The target was the XRE family transcriptional regulator from Limnoglobus roseus.

Target sequence: MAAEQFRVTFADKLTALRVESGLTPQQLADKTGVPLATIRRLEAGKNKRSPSWGLVVRLAAGVGVPCRVFSVCWEQEEQAGETR

Starting antibody Fv, with heavy (H:) and light (L:) chains each numbered sequentially: VH: QVQLTESGPGLVAPSQSLSITCTVSGFSLSEITVHWVRQPPGKGLEWLVVIFDRGKTNYNSALKSRLSISKDNSKSQVFLKMNSLQTDDTAMYYCARQHTMDYWGQGTTLTVSS VL: DIELTQSPATLSVTPGDSVSLSCRASQSVDIDLHWYQQKSHESPRLLIKYASVLLSGIPSRFSGSGSGTDFTLSINSVETEDFGMYFCQQVYTFPYTFGGGTKLEIK

Nothing was measured at the bench; all structures and effects on binding were predicted by a model.

The first variant, H:p.Arg54Leu + L:p.Val53Ile, was made from the starting design, the initial reference. H:Arg54 in CDR-H2 had formed a salt bridge with Glu20 (unprefixed residues are the target's), and L:Val53 in CDR-L2 had rested against Lys46. Predicted binding was greatly reduced, and no reliable pose emerged. Leucine cannot pair with a carboxylate, which seemed a likelier cause than the modest enlargement of the valine.

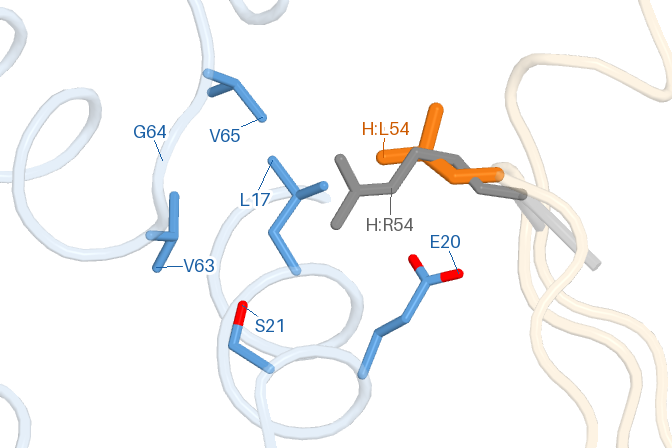
H:p.Arg54Leu is shown near Leu17 and Glu20, with the old side chain gray, the new one orange and target residues blue. Here and below, any dashes link polar atoms that lie close in one sampled model; a bond that most other predictions lack is treated as absent in the text.

In H:p.Gly26His + H:p.Phe52Asn, the CDR-H1 glycine had grazed Gln5 and Phe6, while the CDR-H2 phenylalanine had lain against Val19 and Glu20. The variant scored far below the reference and could not be placed with confidence. A small polar amide would probably cover Val19 poorly, although the histidine may also have contributed.

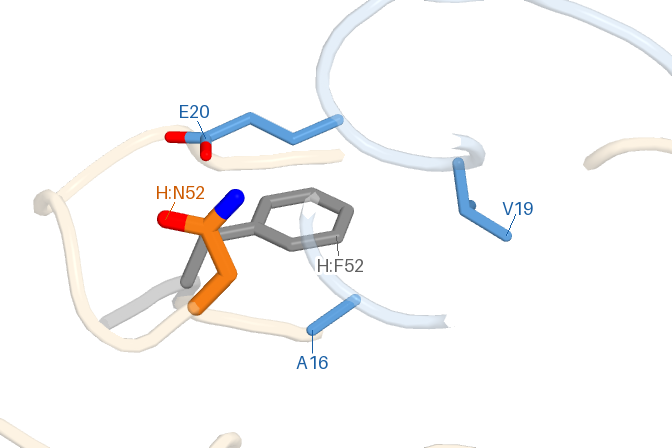
H:p.Phe52Asn is laid onto the reference pose beside Ala16, Val19 and Glu20.

H:p.Phe52Tyr + L:p.Lys49Gln altered the same ring and a framework lysine that had just reached Ala44. The pair was predicted to weaken binding severely, again leaving the pose uncertain. Tyrosine adds only a hydroxyl, so either the site tolerated little extra size or polarity, or the lysine mattered more than its faint contact suggested.

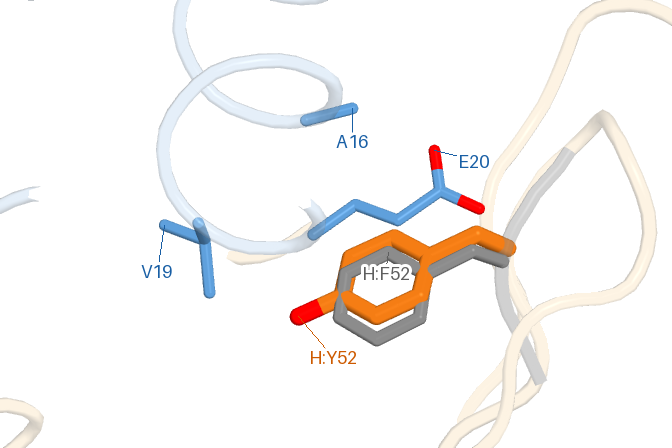
H:p.Phe52Tyr is superimposed on the reference pose near Ala16, Val19 and Glu20.

H:p.Glu31Asp + H:p.Ile32Ser changed neighbours in CDR-H1. The glutamate had formed a salt bridge with Lys13, and the isoleucine had made no lasting target contact. Predicted binding was improved, and the variant became the reference. H:Asp31 kept the bridge and settled against Val8 and Val72, while H:Ser32 stayed clear of the target. The backbones of H:Arg54 and H:Lys56 gained hydrogen bonds to Glu20, though H:Phe27 lost its packing on Val8 and H:His99 on Val19. The shorter acid may have allowed a closer fit, but the serine's share was unknown.

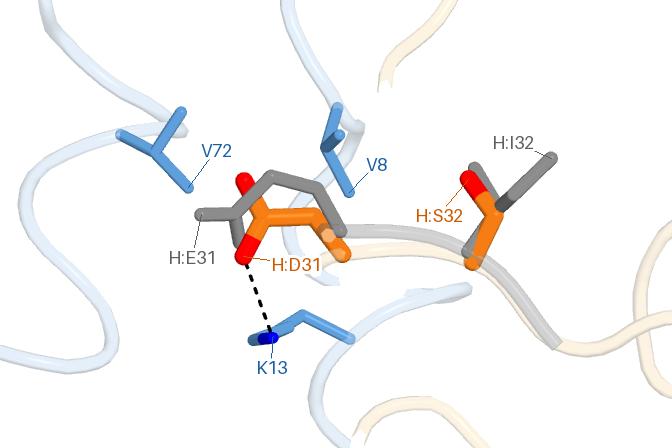
H:p.Glu31Asp + H:p.Ile32Ser is shown with Val8, Lys13 and Val72.

H:p.Phe52Asn + L:p.Tyr50Trp replaced the ring over Val19 and Glu20 together with a CDR-L2 tyrosine that had leaned on Ala44. It was predicted to diminish binding sharply, and the model found no dependable pose. The result echoed the earlier asparagine variant, although the bulkier tryptophan could also have crowded the helix bearing Ala44.

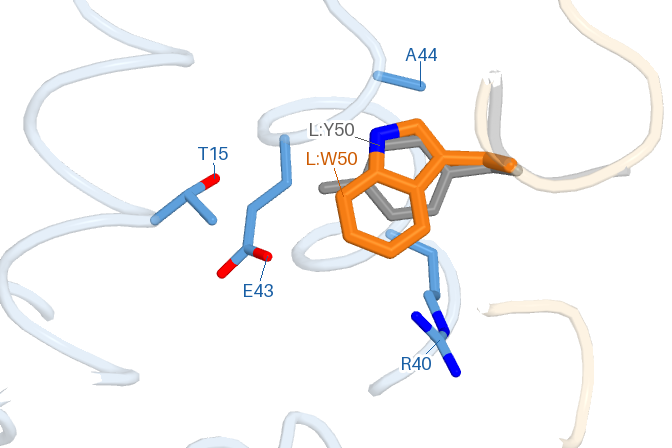
L:p.Tyr50Trp is laid onto the reference pose near Arg40, Glu43 and Ala44.

Before H:p.Asp31Ser + H:p.Lys56Arg, the aspartate had engaged Val8, Val72 and Lys13, and the CDR-H2 lysine had both packed against and hydrogen-bonded to Glu20. This variant scored below the reference. H:Ser31 only brushed its former partners, H:Arg56 kept the packing without the hydrogen bonds, and the backbone bond from H:Arg54 to Glu20 disappeared. Either site could have accounted for the loss; keeping the positive charge at H:56 had not preserved its bonding.

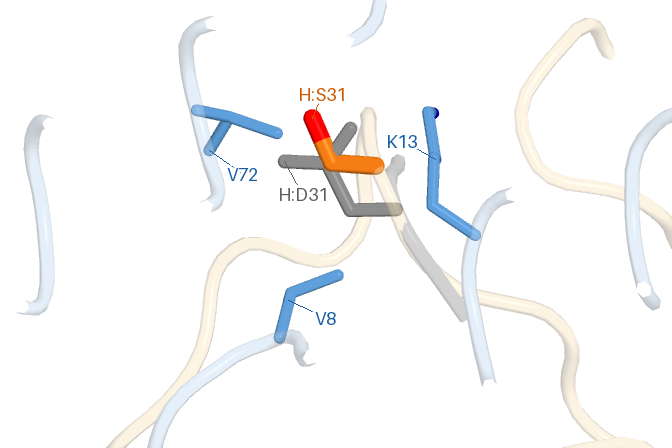
H:p.Asp31Ser is shown beside Val8, Lys13 and Val72.

H:p.Thr33Asn + H:p.Arg97Lys involved a CDR-H1 threonine lightly touching Ala16 and a CDR-H3 arginine that by then only skimmed Asp12. Predicted binding was much reduced. H:Asn33 still grazed Ala16, H:Lys97 had no persistent contact, and the backbones of H:Arg54 and H:Lys56 lost their bonds to Glu20. The small local changes hardly explained so large an effect, so these residues may have helped to position the loops.

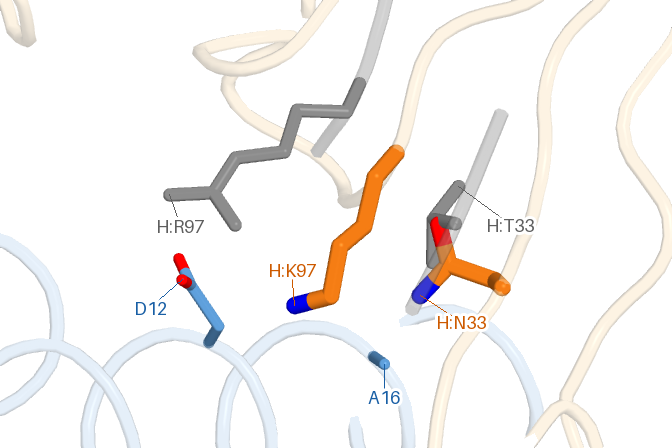
H:p.Thr33Asn + H:p.Arg97Lys is shown with Asp12 and Ala16.

H:p.Asp31Phe + H:p.Arg54Asn exchanged the acid that paired with Lys13 and the arginine that lay against and bonded to Glu20. The combination was predicted to weaken binding greatly, and no trustworthy complex was obtained. Removing charges that complemented the target was a plausible cause, perhaps compounded by placing a large ring beside Val8 and Val72.

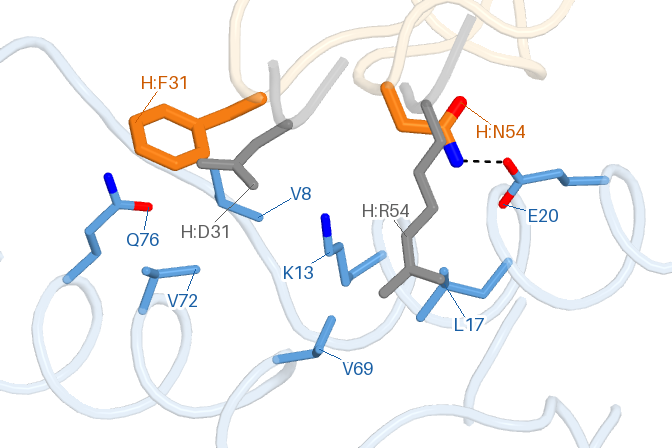
H:p.Asp31Phe + H:p.Arg54Asn is shown near Val8, Lys13, Leu17, Glu20 and Val72.

In H:p.Gly26Ala + L:p.Asp32Tyr, the glycine had been in marginal contact with Phe6, and the CDR-L1 aspartate had formed a salt bridge with Arg40. The pair was predicted to boost binding and was carried forward. H:Ala26 made a backbone-to-backbone hydrogen bond with Phe6, while L:Tyr32 packed against Pro25 and hydrogen-bonded to Glu43. H:His99 gained packing on Ala16 and Val19. These additions apparently outweighed the loss of the replaced bridge, the H:Asp31 bridge to Lys13 and the CDR-H2 backbone bonds to Glu20. Tyrosine seemed well suited to a site offering both a nonpolar ring and an acid, although its effect was not isolated.

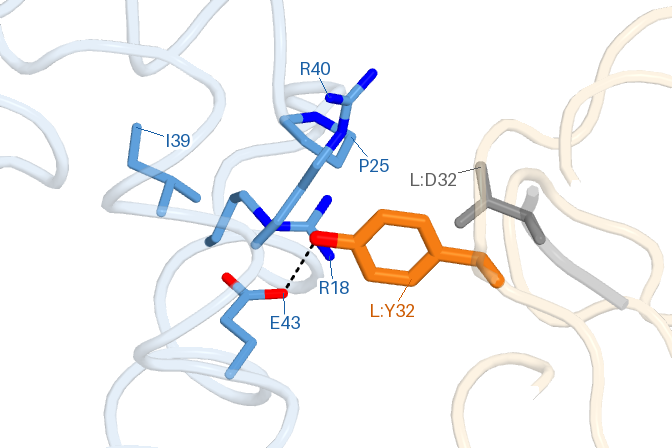
L:p.Asp32Tyr is shown among Pro25, Arg40 and Glu43.

H:p.Phe27Leu + L:p.Tyr96Met replaced peripheral aromatics, one in CDR-H1 brushing Gln5 and Phe6 and one in CDR-L3 brushing Val19. The variant scored below the reference. Neither new side chain held a target contact, and H:His99 no longer packed on Ala16. The rings may have supported neighbouring residues in a way that flexible aliphatic chains could not.

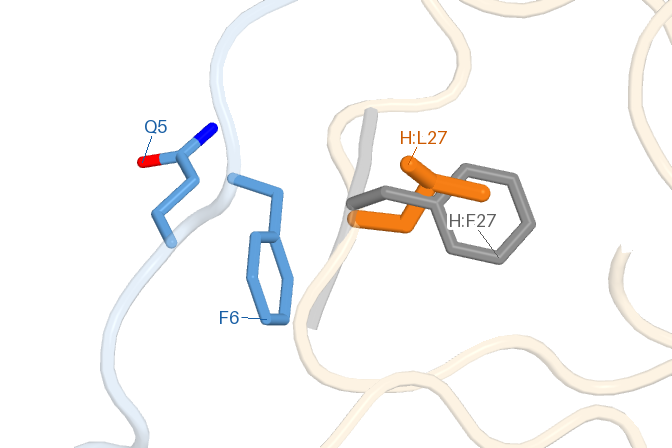
H:p.Phe27Leu is shown beside Gln5 and Phe6.

With H:p.Asp31Asn + H:p.Thr33Ser, the residues replaced had been packed against Val8 and Val72 and in slight contact with Ala16, respectively. Predicted binding was substantially reduced. H:Asn31 only skimmed Phe6 and Val8, and H:Ser33 lost touch with the target. In CDR-H3, H:Gln98 came away from Asp12, and H:His99 from Ala16 and Val19. Removing a charge and a methyl group thus appeared to loosen the adjacent loop's hold on the helix.

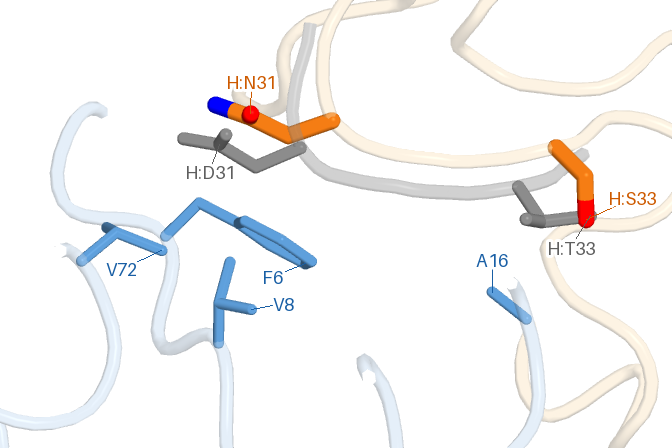
H:p.Asp31Asn + H:p.Thr33Ser is shown with Phe6, Val8, Ala16 and Val72.

H:p.Ala26Asp + H:p.Asp53Ile changed the alanine bonded to the Phe6 backbone and a CDR-H2 aspartate that bridged to Lys13 while lying near the like-charged Glu20. It was predicted to diminish binding. H:Asp26 merely grazed Phe6, and H:Ile53 packed on Ala16. H:Asp31 regained its bridge to Lys13, but packing was lost between H:Arg54 and Leu17 and between L:Tyr92 and Thr24. Relieving the repulsion near Glu20 seemed insufficient to repay the interactions given up.

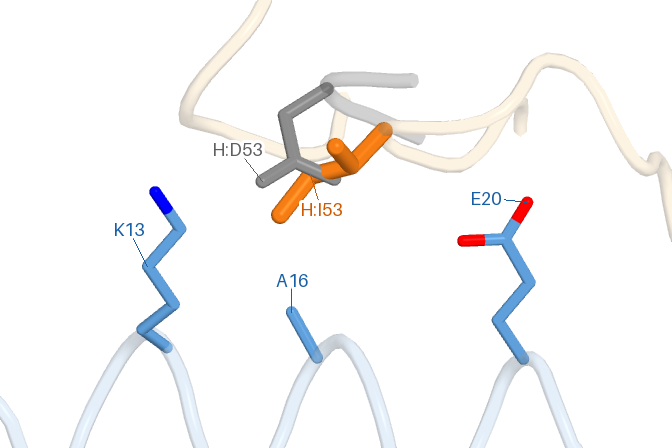
H:p.Asp53Ile is shown with Lys13, Ala16 and Glu20.

L:p.Ile31Glu + L:p.Val53Arg placed charges where nonpolar residues had rested against Arg40 and Lys46, respectively. The variant scored below the reference. L:Glu31 made little contact with Arg40 and formed no salt bridge, while L:Arg53 packed against Ala44 and Lys46. These basic target residues may have served mainly as packing surfaces here, and an arginine beside Lys46 also risked repulsion.

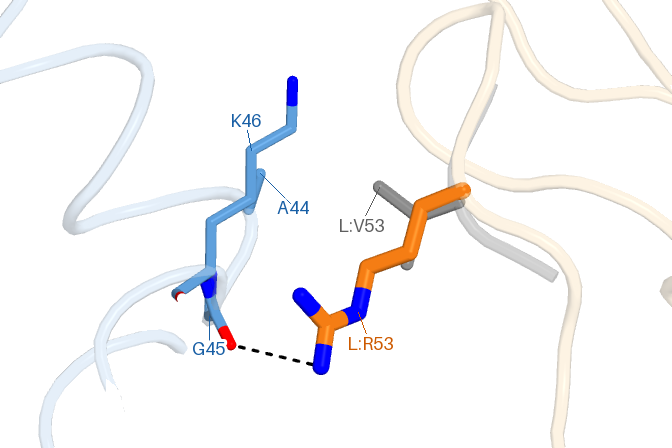
L:p.Val53Arg is shown near Ala44, Gly45 and Lys46.

In CDR-L3, L:p.Tyr92Phe + L:p.Phe94Met altered a tyrosine lying across Thr24 and Pro25 and a phenylalanine against Val19. The substitutions were predicted to weaken binding. L:Phe92 retained Pro25 but not Thr24, L:Met94 still met Val19, and H:Arg54 lost its packing on Leu17. The hydroxyl may have extended the reach to Thr24, and methionine may have covered Val19 less snugly than a ring.

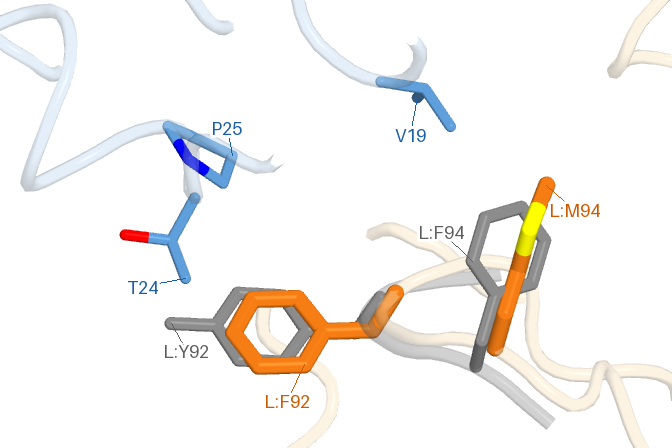
L:p.Tyr92Phe + L:p.Phe94Met is shown with Val19, Thr24 and Pro25.

H:p.Met101Phe + L:p.Thr93Ile changed residues in CDR-H3 and CDR-L3 that had no stable contact with the target. The variant was predicted to strengthen binding and became the new reference. H:Phe101 remained off the target, and L:Ile93 just reached Thr24. The contacts did not explain the gain, though firmer packing within the antibody was one possibility.

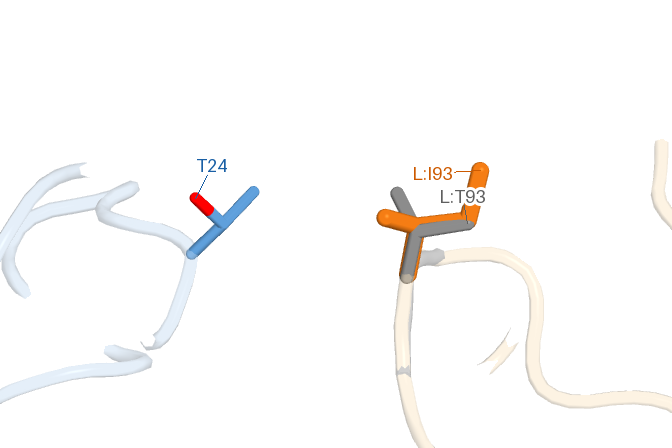
L:p.Thr93Ile is shown beside Thr24.

H:p.Phe52Asn + L:p.Tyr32Ser replaced the ring on Val19 and Glu20 and the tyrosine that engaged Pro25 and Glu43. It scored far below the reference, with no credible pose. Both chains had lost an aromatic contact, and serine was probably too short to span the tyrosine's site. Asparagine at H:52 had now accompanied loss of the pose with different partner substitutions, which pointed to it as a shared cause.

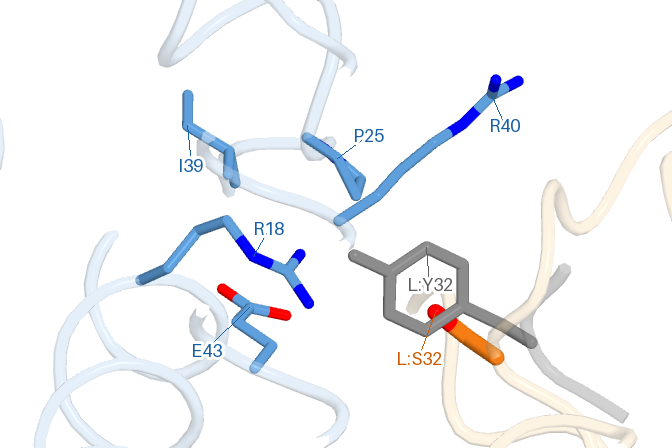
L:p.Tyr32Ser is shown near Pro25, Arg40 and Glu43.

H:p.Asp31Glu + L:p.Tyr32Asp restored two starting residues. In this reference, H:Asp31 had bridged to Arg7 and packed on Val8, close to the like-charged Glu77, while L:Tyr32 had held Pro25 and Glu43. Predicted binding was sharply reduced. H:Glu31 bridged to Lys13 and packed on Val8 and Val72, and L:Asp32 bridged to Arg40. Packing was lost between H:Arg54 and Leu17, L:Asp30 and Arg40, and L:Tyr50 and Glu43. The restored salt bridges apparently could not replace the broader fit, which supported keeping at least one of the earlier substitutions.

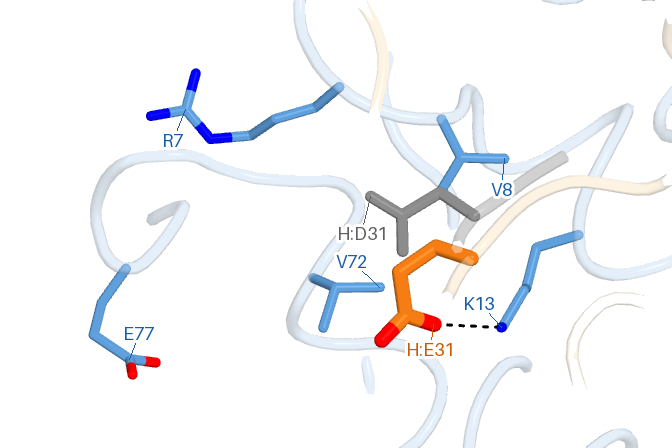
H:p.Asp31Glu is shown among Arg7, Val8, Lys13, Val72 and Glu77.

H:p.Gln98Tyr + H:p.Thr100Lys changed CDR-H3 residues facing Asp12, the glutamine packed against it and the threonine scarcely touching it. The pair was predicted to diminish binding greatly. Yet H:Tyr98 kept the packing, H:Lys100 formed a salt bridge with Asp12, and H:Asp102 was no longer close to that like charge. These seemingly favorable contacts left the result unexplained; the larger side chains may have strained the loop.

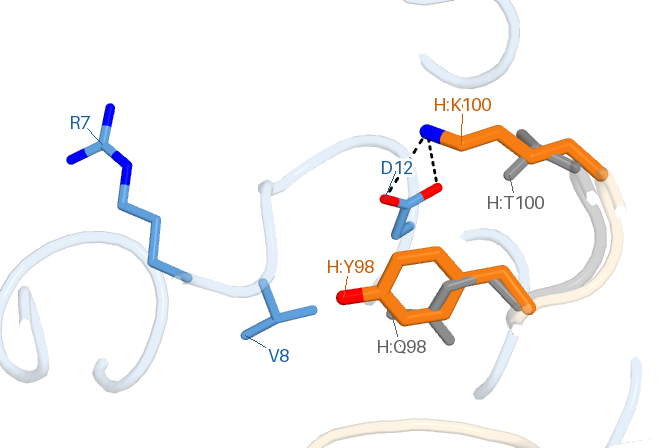
H:p.Gln98Tyr + H:p.Thr100Lys is shown with Arg7, Val8 and Asp12.

The best design overall carried H:p.Gly26Ala + H:p.Glu31Asp + H:p.Ile32Ser + H:p.Met101Phe + L:p.Asp32Tyr + L:p.Thr93Ile. Its interface was modelled with confidence, and its predicted binding was far stronger than that of the starting design.

Final sequences: VH: QVQLTESGPGLVAPSQSLSITCTVSAFSLSDSTVHWVRQPPGKGLEWLVVIFDRGKTNYNSALKSRLSISKDNSKSQVFLKMNSLQTDDTAMYYCARQHTFDYWGQGTTLTVSS VL: DIELTQSPATLSVTPGDSVSLSCRASQSVDIYLHWYQQKSHESPRLLIKYASVLLSGIPSRFSGSGSGTDFTLSINSVETEDFGMYFCQQVYIFPYTFGGGTKLEIK

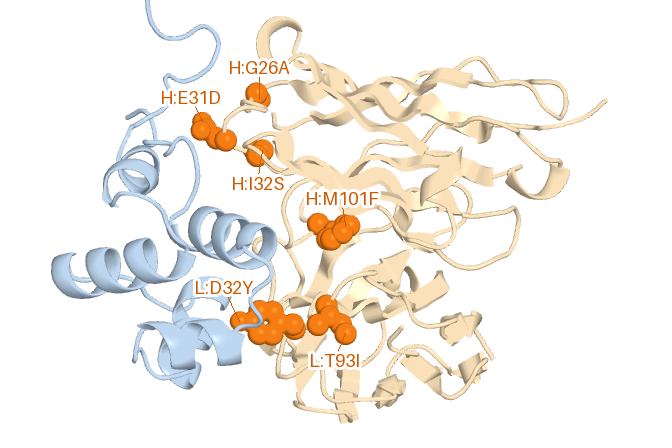
The final complex is shown with the target pale blue, the binder pale orange and the side chains that differ from the start as orange spheres.

Because substitutions came in pairs, preferences at single positions remained inferences. The predictions favored close coverage of the target helix from Asp12 to Glu20: phenylalanines at H:52 and L:94 against Val19, H:His99 along Thr15, Ala16 and Val19, and H:Gln98 against Asp12. Around these, they favored complementary charges, with H:Arg54 paired to Glu20, H:Lys56 bonded to its backbone, H:Asp53 paired to Lys13 and a short acid at H:31 beside Arg7 and Val8. Alanine suited H:26, near the Phe6 backbone.

On the light chain, the predictions favored tyrosines at L:32, L:50 and L:92, covering Thr24, Pro25, Glu43 and Ala44, with L:Asp30 paired to Arg40 and nonpolar residues at L:31 and L:53. They argued against replacing H:Phe52 or H:Arg54, neutralizing H:31, disturbing H:Thr33 or enlarging the CDR-H3 residues facing Asp12. Above all, they disfavored trading a well-fitted side chain for a salt bridge, since added charge pairs did not ensure better predicted binding to this target.